Engineer: The target is a DUF1542 domain-containing protein from Staphylococcus.

Target sequence: MDQAKTTGNTEINNIQPEVVKKSLARQAIDEVAKVKKEKINQMLDATEEEKEAAKQKVDEEVIKAKNNINQATTNDGVNNAKTTGKNTIENIQPEVVKNQKQDKR

Starting nanobody, numbered sequentially along the chain: QVQLVESGGSLVQPGGSLRLSCAASGRTFSLYYVGWFRQAPGKEREFVAAISLYIGRTNYADSAKGRFTLSRDNTKNTVYLQMNSLKPDDTAVYYCAAMTSYRAFRREENYDYWGQGTQVTVSS

Computed backbone of the complex, before any changes:
């Protein structure tokens, strides 16, 4: 009972739920990119040509995010690189032609 | 500032081959795409091919697929268009262009810098 109780307390007090391995972080980046490309495909205000270029931008940002993850030396560094990469990818929008009118005035 | 210089345009027989070069100089680190466009006499300028400089993905017009190959040499800031199985319909002035954004790369109006063009003539 004491051995089991001590083990139970160690498990509860030994919290490493945020130990982020680089492979899991890179996988999270791939999943965000997949979801983002699906969202880009569904954007009614973008042409297929604009979507094509935006998805190539997603691919570039995936490579950059993975490089930053690989170069991190701490668990916090891995988490920060993952979060930064996710946010960058999620903010990608198809870019419209240069002479676009202002939307939503 | 970016300057683009095309070379390699010539007169060739149908079925022949040419390699065009586009040499970029200046602030080339700001470029995301290099594209090739062409304009035949009496026609609108049209997209031929583009390459994304960071990821190296090539994109072709339907008329170019299977005959033209776009490649790059990042150490020389140069992009190459290998044109095989040339036809009289390929006769045009070929332009190299560069874009500083991830806009639609098939649209000439999105390109910020242009070369002067090089003449390709395919004639029997």
């Amino acid at each position: 009972m004491d051995q089991a109780k001590t083990t139970g307390n160690t498990e509860i007090n030994n919290i490493q739920p945020e130990v982020v391995k680089k492979s899991l972080a890179r996988q999270a980046i791939d999943e965000v990119a997949k979801v983002k490309k699906e969202k880009i495909n569904q954007m009614l205000d973008a042409t297929e040509e604009e979507k094509e270029a935006a998805k190539q931008k997603v691919d570039e940002e995936v490579i950059k995010a993975k490089n930053n993850i690989n170069q991190a030396t701490t668990n916090d560094g891995v988490n920060n690189a993952k979060t930064t990469g996710k946010n960058t990818i999620e903010n990608i929008q198809p870019e419209v032609v240069k002479n676009q009118k202002q939307d939503k005035r | 500032q970016v300057q683009l210089v095309e070379s390699g345009g010539s007169l060739v027989q149908p079925g022949g081959s040419l390699r065009l070069s586009c040499a970029a100089s200046g602030r080339t680190f700001s470029l995301y795409y290099v594209g090739w466009f062409r304009q035949a006499p009496g026609k609108e300028r049209e997209f031929v091919a583009a390459i994304s400089l960071y990821i190296g993905r090539t994109n072709y017009a339907d008329s170019a697929k299977g005959r033209f190959t776009l490649s790059r040499d990042n150490t020389k800031n140069t992009v190459y268009l290998q044109m095989n199985s040339l036809k009289p319909d390929d006769t045009a002035v070929y332009y190299c262009a560069a874009m500083t954004s991830y806009r639609a790369f098939r649209r000439e109006e999105n390109y910020d810098y242009w070369g002067q063009g090089t003449q390709v003539t395919v004639s029997s």

Analyst: Every structure here is modeled, so each effect on binding is a prediction rather than a measurement.

Engineer: Do Y33R in CDR1 and Y54W in CDR2 strengthen or weaken the complex?

Analyst: They are predicted to weaken it greatly. The binder's Y33 hydrogen-bonds to target Q56, while Y54 rests against E60, I63 and K64 on the same helix. The variant has no reliable placement, so the blame can't be divided.

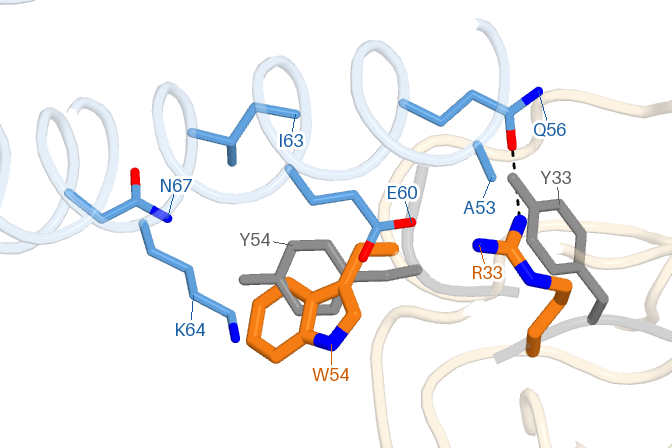
Y33R and Y54W near target Q56, E60, I63 and K64, with old side chains gray, new ones orange and target residues blue. Here and below, any dashes link polar atoms that lie close in one sampled model; the text follows the consensus of the predictions, so the two can differ.

Engineer: Is Y33N with Y54K likely to gain or lose affinity?

Analyst: It is expected to lose a great deal. N33 hardly reaches target Q56, and K54 keeps only E60. The binder's N59 also loses its hydrogen bond to Q56. Neither replacement seems to cover the helix as a tyrosine ring does.

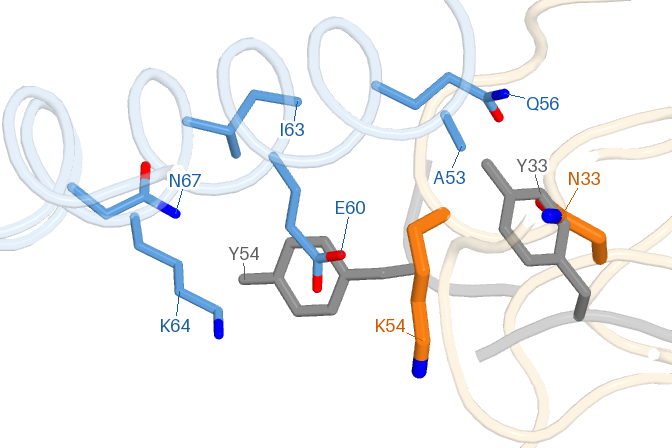
Y33N and Y54K near target Q56, E60, I63 and K64.

Engineer: Does R57K in CDR2 with Y102F in CDR3 improve binding?

Analyst: No, the prediction is a regression. The lysine gives up arginine's salt bridge to target D59. The binder's Y102 lies against target Q56, K57 and E60, hydrogen-bonding to E60. Phenylalanine lacks the hydroxyl for that bond and sits against target A54, K57 and E95 instead.

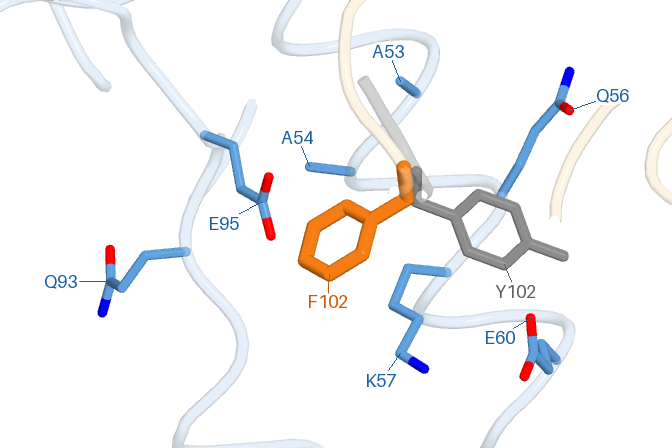
Y102F near target A54, Q56, K57, E60 and E95.

Engineer: Does R57K with E108P in CDR3 leave binding unchanged?

Analyst: No, predicted binding goes up, and this becomes the current lead. The bridge to target D59 is again lost, and the binder's F105 gains contact with Q56. Position 108 has no persistent contact either way; proline might stiffen the loop, but neither substitution is isolated. The result does cast suspicion on Y102F in the previous step.

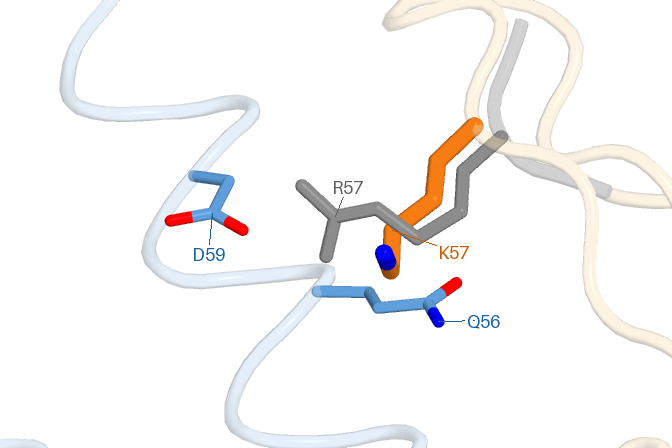
R57K near target Q56 and D59.

Engineer: Does Y33H impair the current lead's binding?

Analyst: Yes, severely in the model. Histidine keeps the hydrogen bond to target Q56, yet the binder's Y102 loses both Q56 and E60. The larger tyrosine ring may help hold the neighboring loop in place.

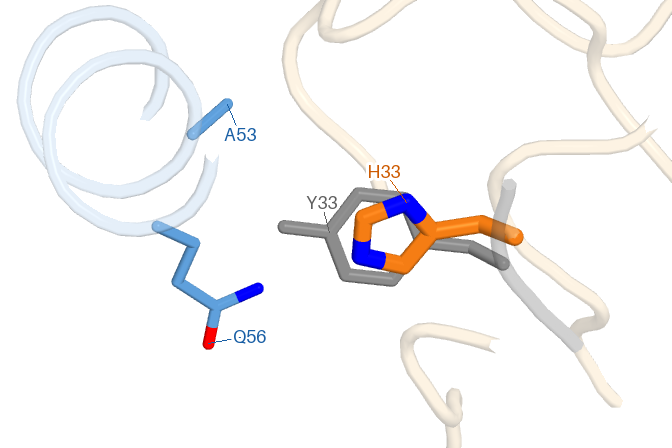
Y33H near target A53 and Q56.

Engineer: Does R103G in CDR3 leave binding intact?

Analyst: No, it is predicted to impair it. In the current lead, R103 only grazes target A53 and E95. With glycine, though, the binder shifts and its Y102 again loses Q56 and E60, perhaps because the loop is more flexible.

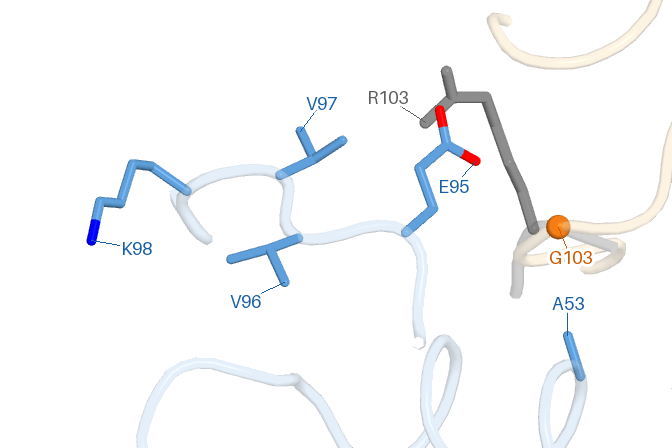
R103G near target A53, E95 and K98.

Engineer: Do Y54N and Y102R strengthen the complex or weaken it?

Analyst: They weaken it sharply in the prediction, and no dependable pose emerges. Both rings that meet target E60 are gone. Arginine could in principle pair with that glutamate, but it would also be near the target's positive K57.

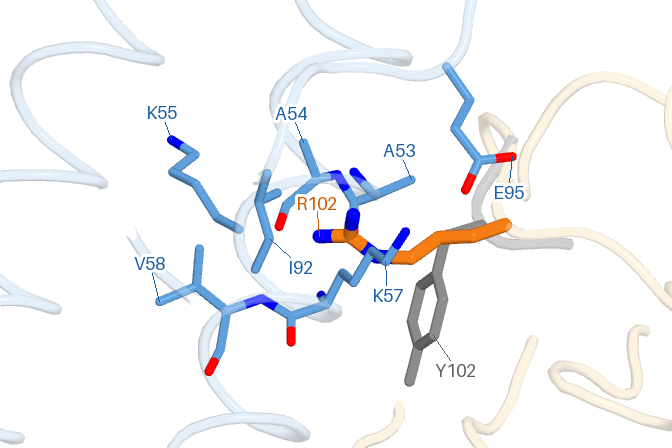
Y102R, overlaid on the earlier pose, near target A54, K57 and E95.

Engineer: Would N59L in CDR2 with F105L in CDR3 gain or lose affinity?

Analyst: A large loss is expected, with no clear docking position. Leucine can't make N59's hydrogen bond to target Q56, and it offers less surface than F105, which covers target E52, A53 and Q56. Either could be responsible.

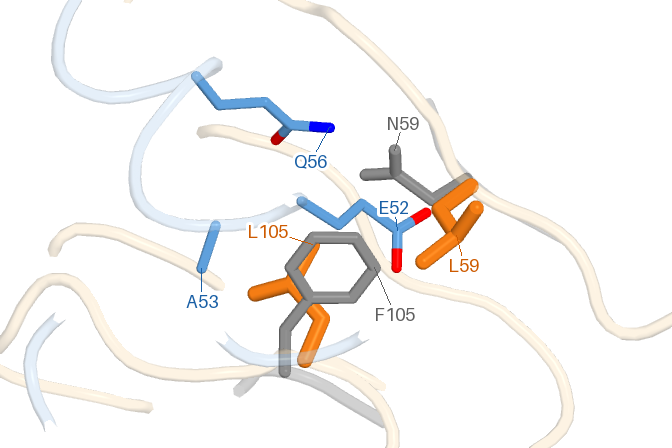
N59L and F105L, overlaid on the earlier pose, near target E52, A53 and Q56.

Engineer: Is the binder's K57Y with F105K an improvement?

Analyst: No, it is a major predicted regression, and the placement is uncertain. Both original residues touch target Q56. A charged lysine may be a poor substitute for a ring lying over target A53, though the substitutions aren't separated.

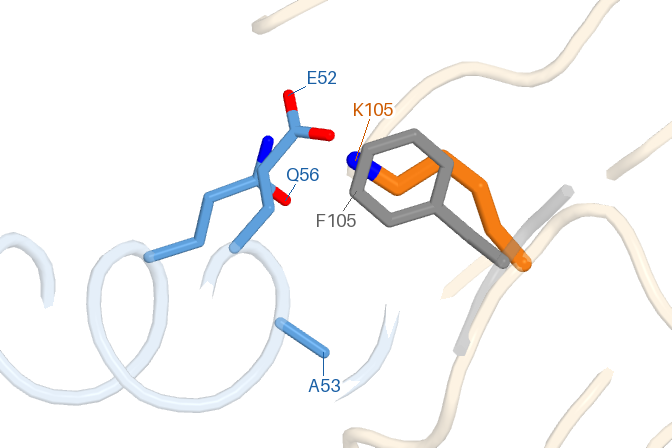
F105K near target E52, A53 and Q56.

Engineer: Is binding unchanged by I55H in CDR2 with R103P?

Analyst: No, computed binding falls steeply, without a trustworthy pose. The binder's I55 fits against target Q56, D59, E60 and I63. A polar ring may fit there badly, and proline may distort CDR3.

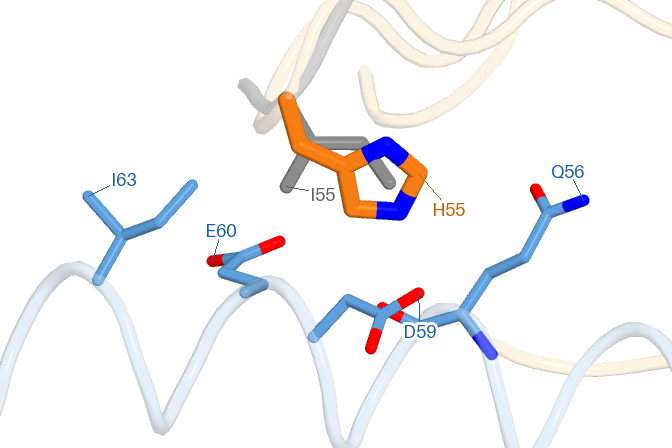
I55H, overlaid on the earlier pose, near target Q56, D59, E60 and I63.

Engineer: Does S52R in CDR2 impair binding?

Analyst: Yes, heavily, according to the model, which finds no convincing complex. The binder's S52 just brushes target Q56. There is probably no room for a long arginine, even facing an acidic helix.

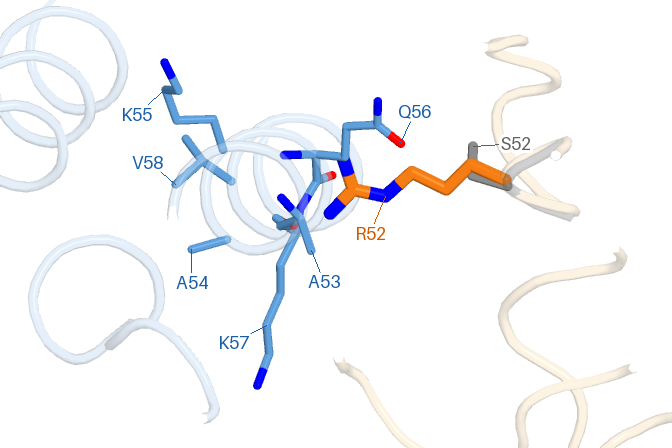
S52R, overlaid on the earlier pose, near target A53, Q56 and K57.

Engineer: Does binding survive the binder's K57Y with R103A?

Analyst: No, it is predicted to suffer badly. Y57 keeps target Q56 and adds packing and a hydrogen bond with D59, while A103 skims A53 and E95 as arginine does. These contacts don't explain the loss.

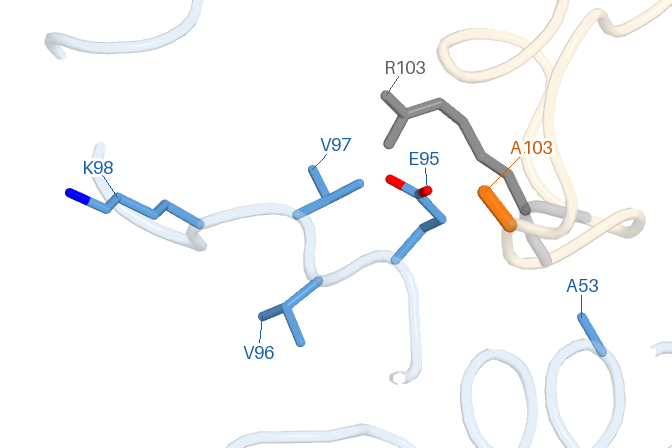
R103A near target A53, E95 and K98.

Engineer: Does Y102E strengthen or weaken the complex?

Analyst: It weakens the modeled complex drastically, leaving no reliable pose. The ring against target Q56 and K57 disappears, and a negative charge replaces the hydrogen-bond donor to E60. Lost packing and repulsion plausibly both contribute.

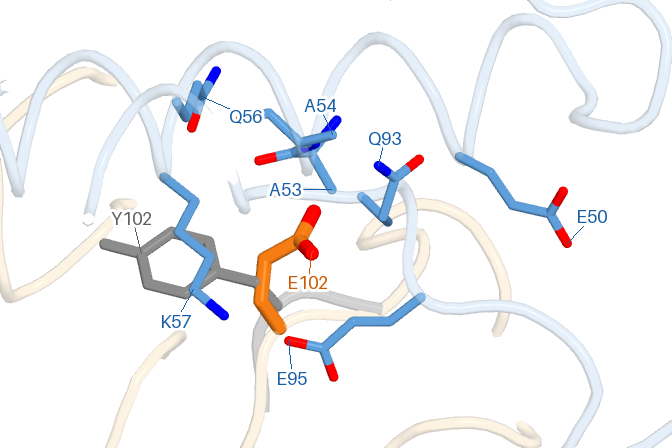
Y102E, overlaid on the earlier pose, near target Q56, K57 and E95.

Engineer: Is the binder's K57S with R103D likely to gain or lose affinity?

Analyst: It is likely to lose much of it, and the model can't place it with confidence. Serine may be too short to pack against target Q56, and aspartate brings negative charge near target E95.

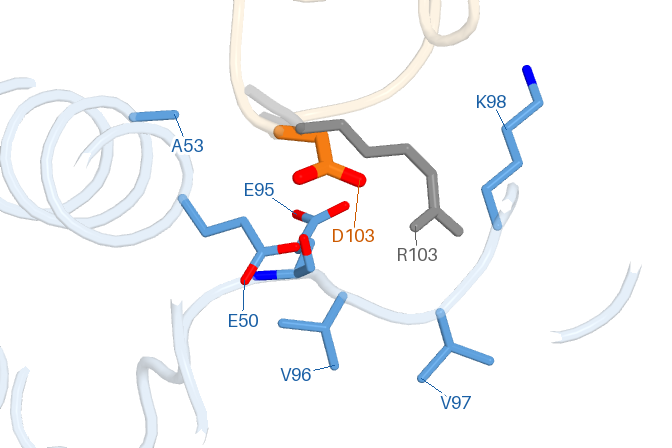
R103D, overlaid on the earlier pose, near target E50, A53 and E95.

Engineer: Does R103L alone improve binding?

Analyst: No, predicted binding is far worse. Leucine lies against target E95 more closely than arginine does, so the contacts don't account for it. Every replacement tried here removes a positive charge and fares worse, which suggests that charge matters near this acidic surface.

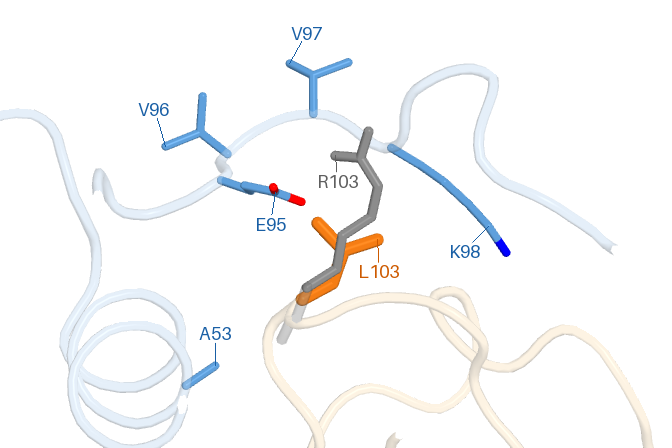
R103L near target A53, E95 and K98.

Engineer: Does Y54M leave binding as it is?

Analyst: No, computed binding goes down. Methionine keeps target E60 but loses I63 and K64. A broad ring seems better able to span these helical turns than a slender chain.

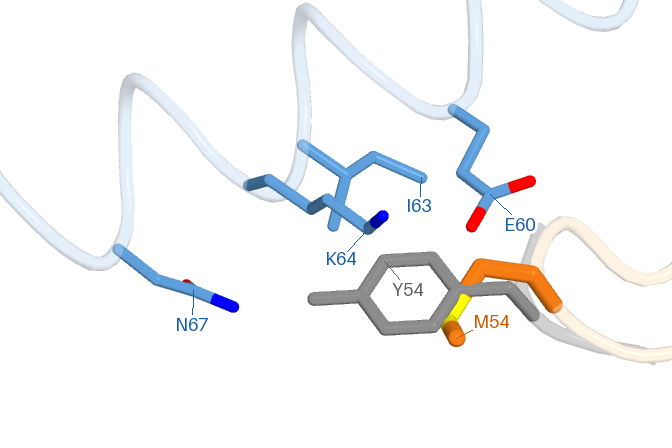
Y54M near target E60, I63 and K64.

Engineer: Does I55V with M99L in CDR3 impair binding?

Analyst: No, it improves predicted binding and becomes the current lead. Valine, still branched and hydrophobic, keeps target D59, E60 and I63 while releasing Q56. Position 99 has no lasting target contact before or after. The contacts don't explain the gain, and neither substitution can claim it alone.

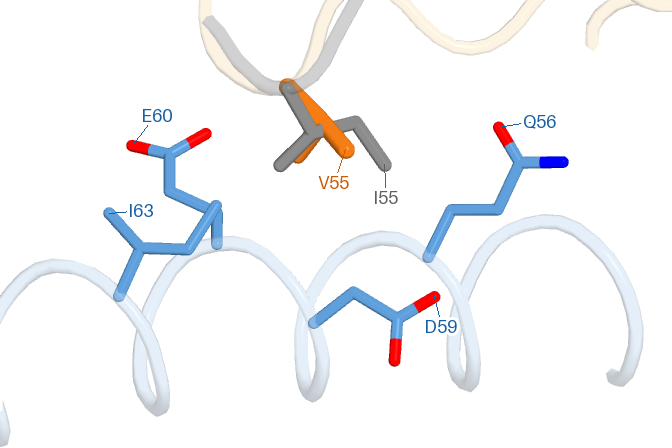
I55V near target Q56, D59, E60 and I63.

Engineer: Does Y32K in CDR1 leave binding intact?

Analyst: Yes, and the model has it improving, so it is carried forward. The binder's Y32 scarcely touches target E60, whereas lysine forms a salt bridge with it, and Y33 gains packing against Q56. These gains apparently outweigh the like charge of target K64 nearby.

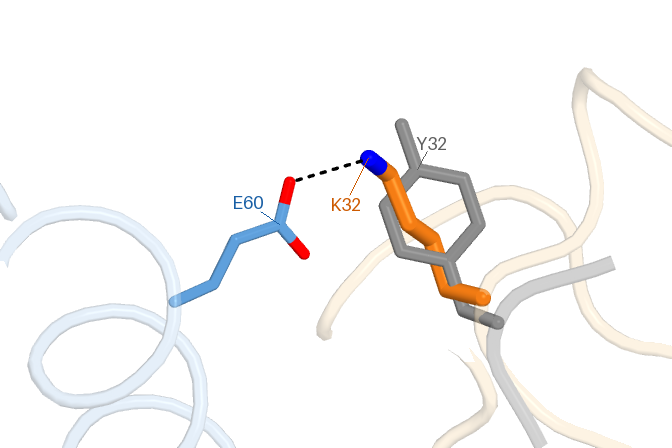
Y32K near target E60.

Engineer: Which design is best overall?

Analyst: The one carrying Y32K, I55V, R57K, M99L and E108P. It is predicted to bind far better than the start, with a confidently modeled interface.

Final sequence: QVQLVESGGSLVQPGGSLRLSCAASGRTFSLKYVGWFRQAPGKEREFVAAISLYVGKTNYADSAKGRFTLSRDNTKNTVYLQMNSLKPDDTAVYYCAALTSYRAFRRPENYDYWGQGTQVTVSS

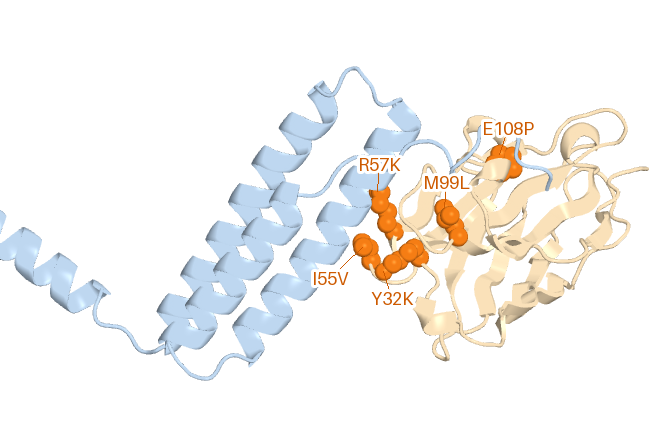
The final complex, with the target pale blue, the binder pale orange and side chains that differ from the start as orange spheres.

Engineer: What does this target want from a binder?

Analyst: The predictions favor a grip on the helix running through target E49 to K64, centered on Q56 and E60. On the binder, they favor tyrosines at 33, 54 and 102, combining broad rings with hydrogen bonds from Y33 to Q56 and from Y102 to E60. Position 52 appears to need a small side chain, and 55 suits a branched hydrophobic one. N59 and F105 look worth keeping, though they are only changed alongside other residues.

Positive charge is favored in particular places: the binder's K32 pairs with target E60, R106 with E52 and R107 with E49, while its D112 pairs with target K98. The contacts from 106, 107 and 112 are modeled but not probed by substitution. Lysine serves at binder position 57, and arginine is preferred at 103 despite its sparse contacts.

The predictions argue against replacing those three tyrosines, crowding position 52, putting acidic residues at 102 or 103, or assuming that an extra contact means tighter binding.